The target is a DUF190 domain-containing protein from Actinomycetes, possibly a single domain of it: MTPRALVPACRLTVTVLNRSRWKHTPLYVEILTRAKRYGLRNATVLRAVEGFGADGVVGTARVLGLGDRAPLMLVMTDEEPRISGFLDELDPLMEIESMVVERVHQVVVSVPGAGQQMQERA

The starting binder is a nanobody (VHH) of 120 residues: QVQLQESGGGLVQPGGSLRLSCAASGSIFSINPSGWYRQTPGNQRELVATINSRGRTYYADSLKGRFTISRENAENTVYLQMNSLKPEDTAIYYCKYLLSTRGNIIESYWGQGTQVTVSS

Modelled complex:
Amino acid sequence: MTPRALVPACRLTVTVLNRSRWKHTPLYVEILTRAKRYGLRNATVLRAVEGFGADGVVGTARVLGLGDRAPLMLVMTDEEPRISGFLDELDPLMEIESMVVERVHQVVVSVPGAGQQMQERA
Amino acid sequence: QVQLQESGGGLVQPGGSLRLSCAASGSIFSINPSGWYRQTPGNQRELVATINSRGRTYYADSLKGRFTISRENAENTVYLQMNSLKPEDTAIYYCKYLLSTRGNIIESYWGQGTQVTVSS
Repeated sequence: MTPRALVPACRLTVTVLNRSRWKHTPLYVEILTRAKRYGLRNATVLRAVEGFGADGVVGTARVLGLGDRAPLMLVMTDEEPRISGFLDELDPLMEIESMVVERVHQVVVSVPGAGQQMQERA
Repeated sequence: QVQLQESGGGLVQPGGSLRLSCAASGSIFSINPSGWYRQTPGNQRELVATINSRGRTYYADSLKGRFTISRENAENTVYLQMNSLKPEDTAIYYCKYLLSTRGNIIESYWGQGTQVTVSS
């Protein structure tokens, strides 16, 4: 049986609107680009069918012409110090609708000799 | 439950100064970045400046050091000091906060805007 471990991690979920932009770039693209440049372990963009935020207005991708308020979610997982540092990179991106930080456990399987990438993440 | 109160706008002559303020009140557990945007007629809102709870600032590239953002954490208040104002600075100025009212959830809140007019 392959050994496995639960390793502490932190999950950041950022919600933006489809219409939101940073300069000429869609905001979700800018956030993803910053996550990759910062060196986060992963980042995934999820397109919502519909949703609402603090203003209570429902945005929906199901109706042509009404999708510009439809939510998108970026889900990122890494060690807590890395997620905490990455939040500073988002400071100028004030069009973000919300952010949620969760403490989670990541399942890992022991892999001998897996140390070759460590110096890129410091 | 969260209320933003903006103040400090008005009419000013070119070369003059204004200090905008935006106080957040209500059930606030933590404050993350806050900042200012401005909007002129016919244009999209543009970012002016941001500041986080540790005092780290960011300014739009188009500003030439004439504006300074600051915050008073004990009062949940952010300020924009605008010096050497030009007619091009005429706009509606909006404050924005990213706030937590419960632990691990941060949401955005906008002010209603305050007019700044620099007469020619």

The site runs from a target helix (Leu87, Asp88, Leu90) through a loop (Asp91 to Ile96) into a strand (Glu97 to Val101), with Trp22 and Lys23 on another loop. Residues are numbered sequentially along each chain, not by an antibody scheme. All structures and effects here are computed predictions, and real binding may differ. Each round makes one mutation in the current lead, initially the starting nanobody, which the model cannot place reliably on the target.

Round 1 changes serine 34 to asparagine in the binder's CDR1, where no contacts can yet be assigned. Predicted binding is reduced. The variant's placement is also uncertain, so there are no contacts to explain the drop.

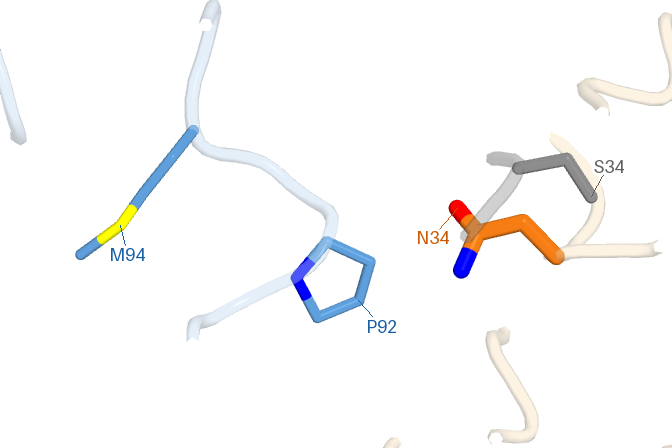
Serine 34 to asparagine near target Pro92 and Met94, with the old side chain in gray, the new one in orange and target residues in blue. These views use one predicted model apiece and draw its polar contacts as dashes; the description keeps to bonds found in a majority of the models.

Round 2 takes isoleucine 106 to arginine in CDR3, again with no known partner. The variant is predicted to bind more weakly. It finds no settled position, leaving it unclear why a long, charged side chain fares worse than a branched, hydrophobic one.

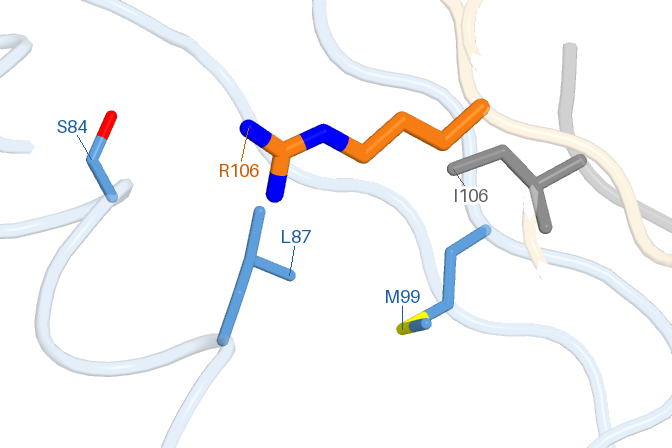
Isoleucine 106 to arginine, with target Ser84, Leu87 and Met99.

In round 3 the mutation is serine 34 to methionine, its contacts still undefined. This is expected to hurt, and the binding mode stays unresolved. Both replacements tried here are larger than serine, so room may be limited.

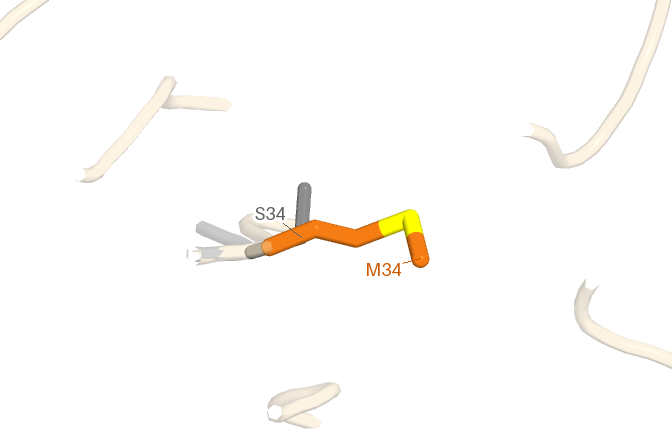
Serine 34 to methionine, with the old binder overlaid on the new pose and no target residue near enough to draw.

Round 4 changes arginine 56 to lysine in CDR2, where the arginine has no assignable contacts. Predicted binding is essentially unchanged. The swap keeps the positive charge, but with neither design reliably docked it says little. The starting nanobody remains the current lead.

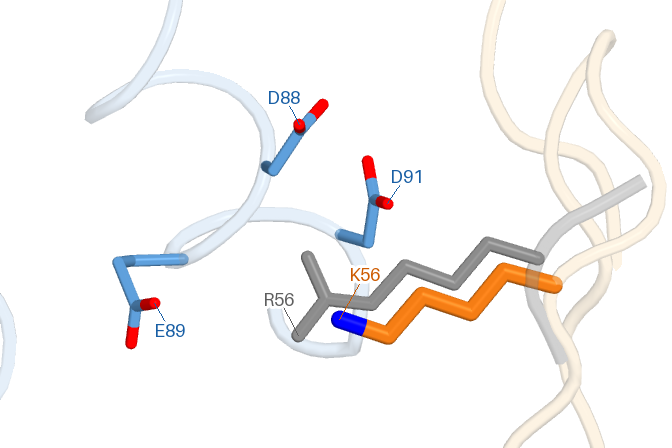
Arginine 56 to lysine, with target Asp88, Glu89 and Asp91.

Round 5 changes glutamate 107 to asparagine in CDR3, another residue without an established partner. Predicted binding is improved, and the variant becomes the current lead. The model now places the binder, with Asn107 grazing target Glu97 and Ser98. Such light contact suggests the benefit comes from removing a negative charge near Glu97.

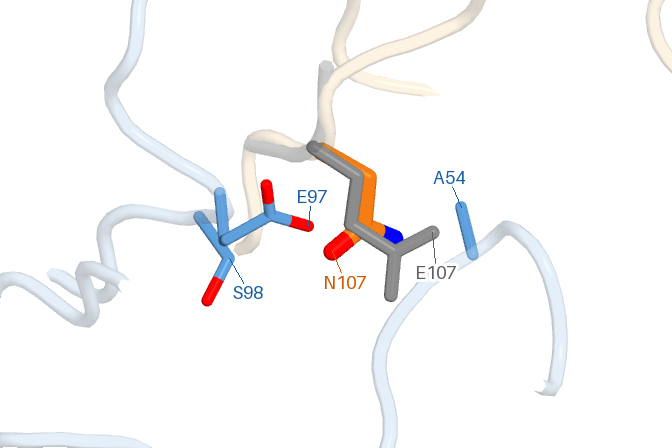
Glutamate 107 to asparagine, with target Ala54, Glu97 and Ser98.

Round 6 tries leucine 98 to phenylalanine in CDR3, where the leucine rests against target Met94. The mutation is predicted to destabilize the complex. The placement becomes uncertain again, perhaps because a rigid ring cannot fit where leucine does.

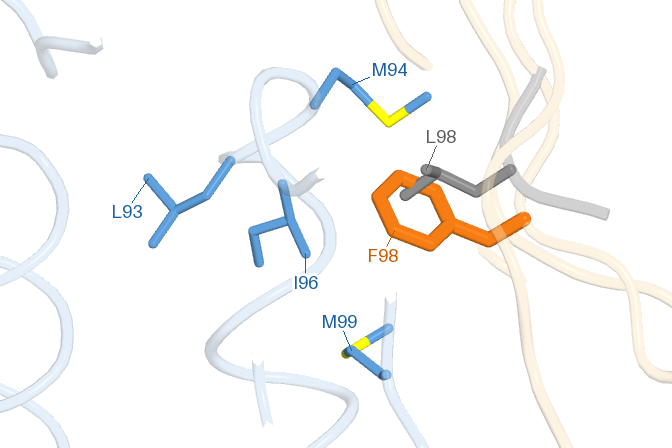
Leucine 98 to phenylalanine, with target Leu93, Met94, Ile96 and Met99.

Round 7 changes the same neighbor of target Met94, leucine 98, to tyrosine. Predicted binding is much weaker, and no dependable pose emerges. Tyrosine adds a hydroxyl to the ring, so the larger loss would fit a snug, nonpolar spot. Leu98 stays.

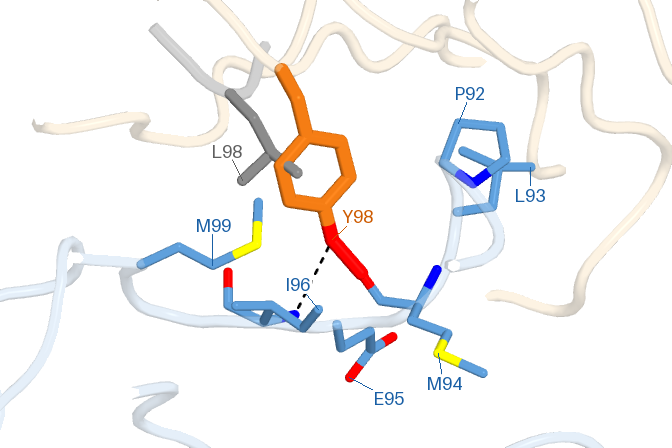
Leucine 98 to tyrosine, with the target loop from Pro92 to Ile96, and Met99.

Round 8 takes proline 33 to arginine in CDR1, where the proline lies against target Asp91. The variant is predicted to bind more tightly and takes over as the current lead. Arg33 hydrogen bonds to the backbone of target Leu90 and Asp91, and contacts both residues along with Met94. Arginine suits the carbonyl oxygens exposed at a helix end, though removing proline's backbone constraint could also account for the gain.

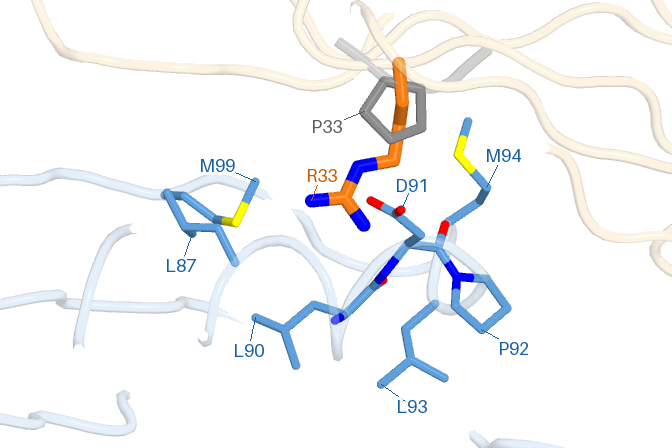
Proline 33 to arginine, with target Leu87, Leu90 through Met94, and Met99.

Round 9 changes arginine 33 to alanine, trimming the side chain that reaches target Leu90, Asp91 and Met94. Predicted binding stays about the same. Ala33 touches only Met94, while binder Thr50 gains contact with target Pro92. The previous gain may therefore owe more to losing proline than to arginine's hydrogen bonds. The current lead keeps Arg33.

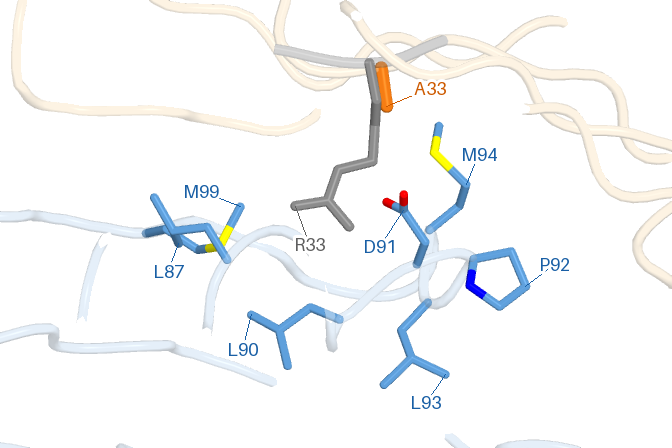
Arginine 33 to alanine, with target Leu87, Leu90 through Met94, and Met99.

In round 10, asparagine 52 to glutamine lengthens a CDR2 residue that touches and hydrogen bonds to target Asp91. Predicted binding is weaker. Gln52 still touches Asp91 but bonds to its backbone instead. Binder Leu47 and Tyr58 lose target Trp22, while binder Tyr109 meets target Ala54. The extra methylene seems to shift the whole binder, and Asn52 is retained.

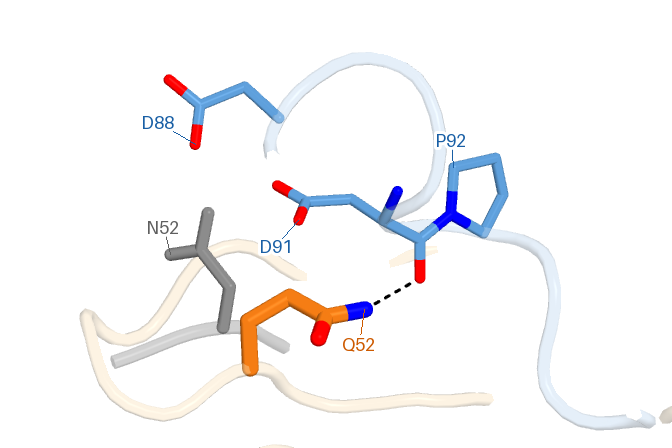
Asparagine 52 to glutamine, with target Asp88, Asp91 and Pro92.

Round 11 changes asparagine 32 to tyrosine in CDR1, where the asparagine only brushes target Met99. Predicted binding is greatly improved, making this the current lead. Tyr32 lies against target Leu87 and Met99 and hydrogen bonds to the Leu87 backbone. Binder Arg33 gives up its bond to Leu90 and gains a salt bridge with Asp91, contact with Pro92 and a bond to the Leu93 backbone. Binder Leu47 loses target Trp22. The ring probably covers a hydrophobic patch that asparagine left open, and may also set its neighbor in a better position.

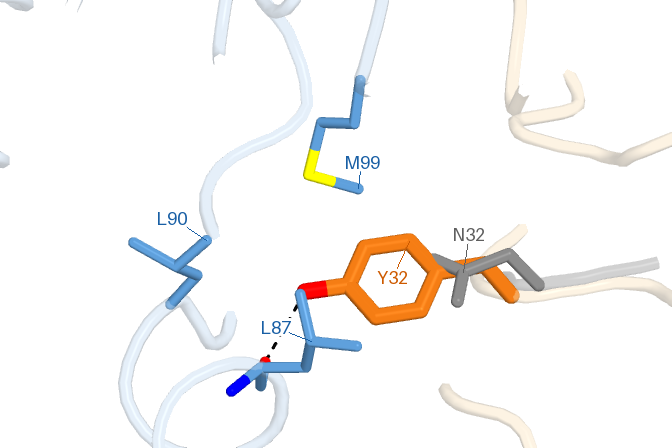
Asparagine 32 to tyrosine, with target Leu87, Leu90 and Met99.

Round 12 takes serine 108 to proline in CDR3, where the serine shares a backbone hydrogen bond with target Glu97. The mutation is predicted to stabilize the complex and is carried forward. Proline has no backbone NH to donate, and the bond gives way to contact between Pro108 and Glu97. Stiffening CDR3 in a suitable shape may more than repay the lost bond.

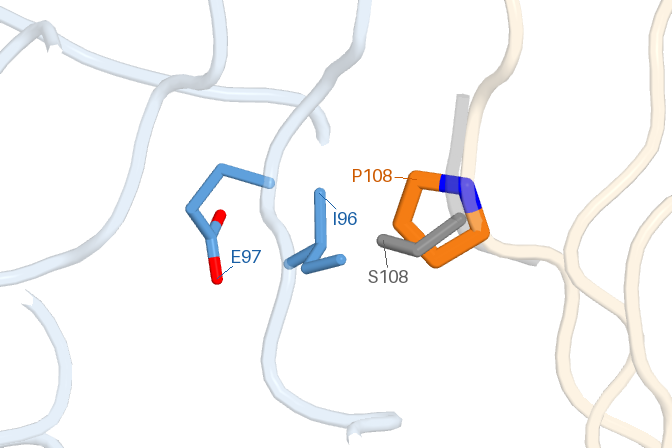
Serine 108 to proline, with target Ile96 and Glu97.

Round 13 changes isoleucine 105 to methionine, at a CDR3 position that leans on target Val100. There is no clear change in predicted binding. Met105 keeps that contact, although binder Asn104 loses a hydrogen bond to the backbone of target Val101. Either hydrophobic shape appears to serve, and Ile105 stays.

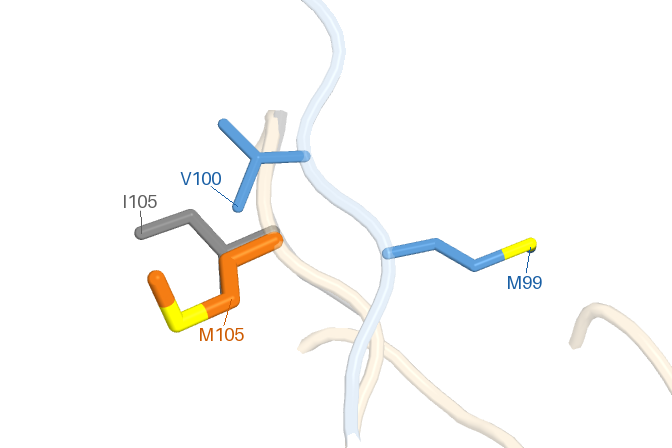
Isoleucine 105 to methionine, with target Met99 and Val100.

Round 14 changes arginine 33 to proline, the starting residue. The arginine now touches target Asp91, Pro92 and Met94, with its salt bridge to Asp91 and its bond to the Leu93 backbone. The variant is predicted to bind far more weakly. Pro33 touches Asp91 and Met94 but makes neither polar link. Binder Tyr32 also loses its Leu87 bond and Met99 contact, and Thr50 loses Pro92. Since alanine matched arginine earlier, proline may be distorting CDR1 as well as removing the charge.

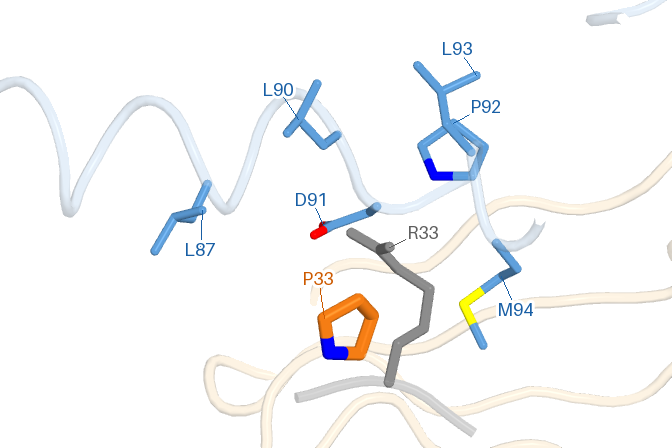
Arginine 33 to proline, with target Leu87 and Leu90 through Met94.

Round 15 takes arginine 56 to glycine in CDR2, where the arginine makes only glancing contact with target Asp88 and Asp91. Predicted binding is sharply reduced. Gly56 has no lasting contact, and binder Asn104 loses the same Val101 bond it lost without penalty in round 13. These changes hardly explain so large a drop. Positive charge near the aspartates may matter, consistent with the earlier lysine result, or glycine may loosen CDR2.

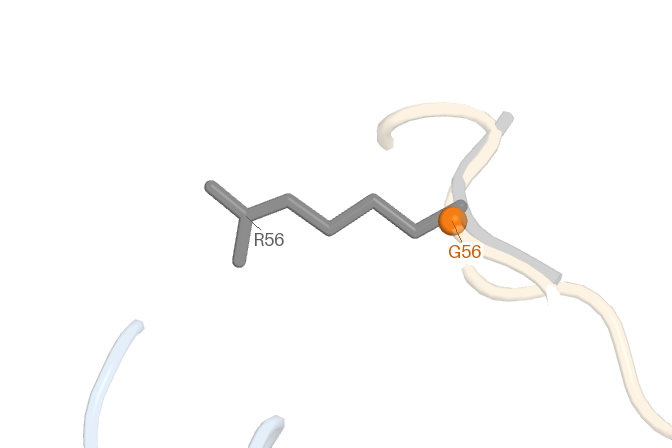
Arginine 56 to glycine, with the old binder overlaid on the new pose and no target residue within drawing range.

Round 16 changes isoleucine 106 to leucine. The isoleucine sits against target Met99, and their backbones are hydrogen bonded. The swap is expected to hurt substantially, and the model can no longer place the binder with confidence. Isoleucine branches at its beta carbon, which favors the extended backbone needed to pair with a strand. Leucine and the arginine tried earlier both lack that branch, a possible reason for both losses.

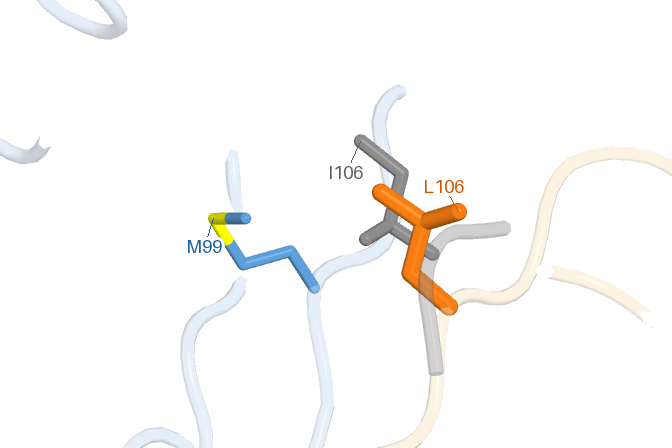
Isoleucine 106 to leucine, with target Met99.

Round 17 tries asparagine 52 to aspartate, at the residue hydrogen bonded to target Asp91. Predicted binding is far weaker, with no reliable pose. Aspartate keeps the size but replaces a hydrogen bond donor with a negative charge, which probably repels Asp91. Together with glutamine, it suggests that both length and chemistry matter here.

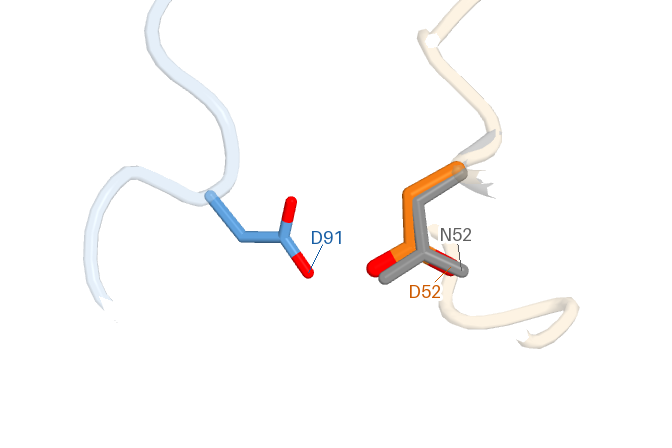
Asparagine 52 to aspartate, with the variant overlaid on the earlier design's pose beside target Asp91.

Round 18 changes arginine 54 to glutamine in CDR2, where the arginine forms a salt bridge with target Asp88. The mutation is predicted to destabilize the complex markedly. Gln54 only skims Asp88, and the lost charge pairing is the likely cause. Arg54 stays.

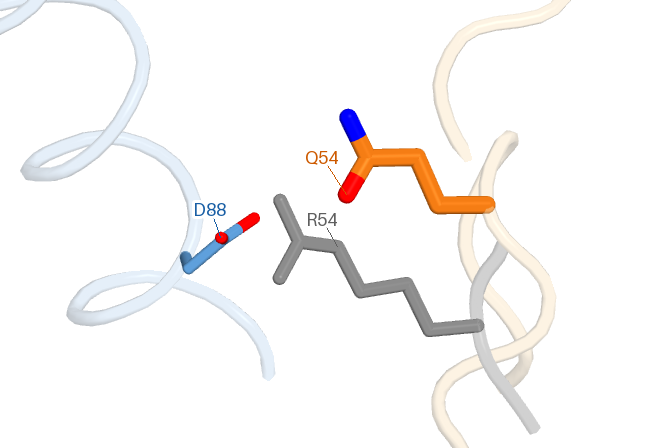
Arginine 54 to glutamine, with target Asp88.

The best design overall is the one from round 12, which carries asparagine 32 to tyrosine, proline 33 to arginine, glutamate 107 to asparagine and serine 108 to proline. It has a confidently modelled interface and is predicted to bind much more tightly than the starting nanobody.

Its sequence is: QVQLQESGGGLVQPGGSLRLSCAASGSIFSIYRSGWYRQTPGNQRELVATINSRGRTYYADSLKGRFTISRENAENTVYLQMNSLKPEDTAIYYCKYLLSTRGNIINPYWGQGTQVTVSS

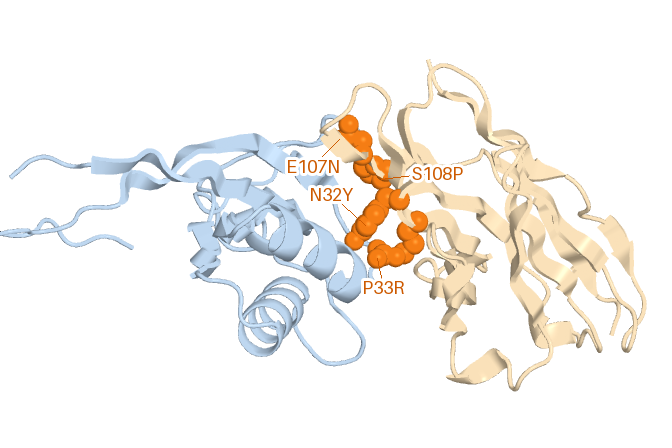
The whole final complex, with the target in pale blue, the binder in pale orange and the side chains that differ from the start as orange spheres.

Around the target's acidic Asp88 and Asp91, the predictions favor positive charge and hydrogen bond donors. Binder Arg54 pairs with Asp88, Arg33 and the short amide of Asn52 engage Asp91, and Arg56 is favored over glycine despite its faint contacts. Alanine matches arginine at 33, but is tested only before Tyr32 is present.

On the target's hydrophobic surface, they favor closely fitted side chains: Tyr32 over Leu87 and Met99, and the aliphatic Leu98 against Met94. Binder Tyr37, Thr50 and Lys96 also meet Met94, with Tyr37 bonding to Glu95, and binder Tyr58 contacts Trp22 and Pro92. None of those positions is varied, so their importance is untested.

Along the target strand, the predictions favor a CDR3 that pairs backbone to backbone, through Asn104 with Val101 and the beta-branched Ile106 with Met99. Position 105 accepts isoleucine or methionine against Val100, and a neutral Asn107 and a rigid Pro108 suit the area around Glu97.

The binder choices they disfavor are acidic residues at 52 or 107, a longer amide at 52, proline at 33, aromatic rings at 98, leucine or arginine at 106, glutamine at 54 and glycine at 56. Enlarging Ser34 is also disfavored, though that evidence comes only from designs without a settled pose.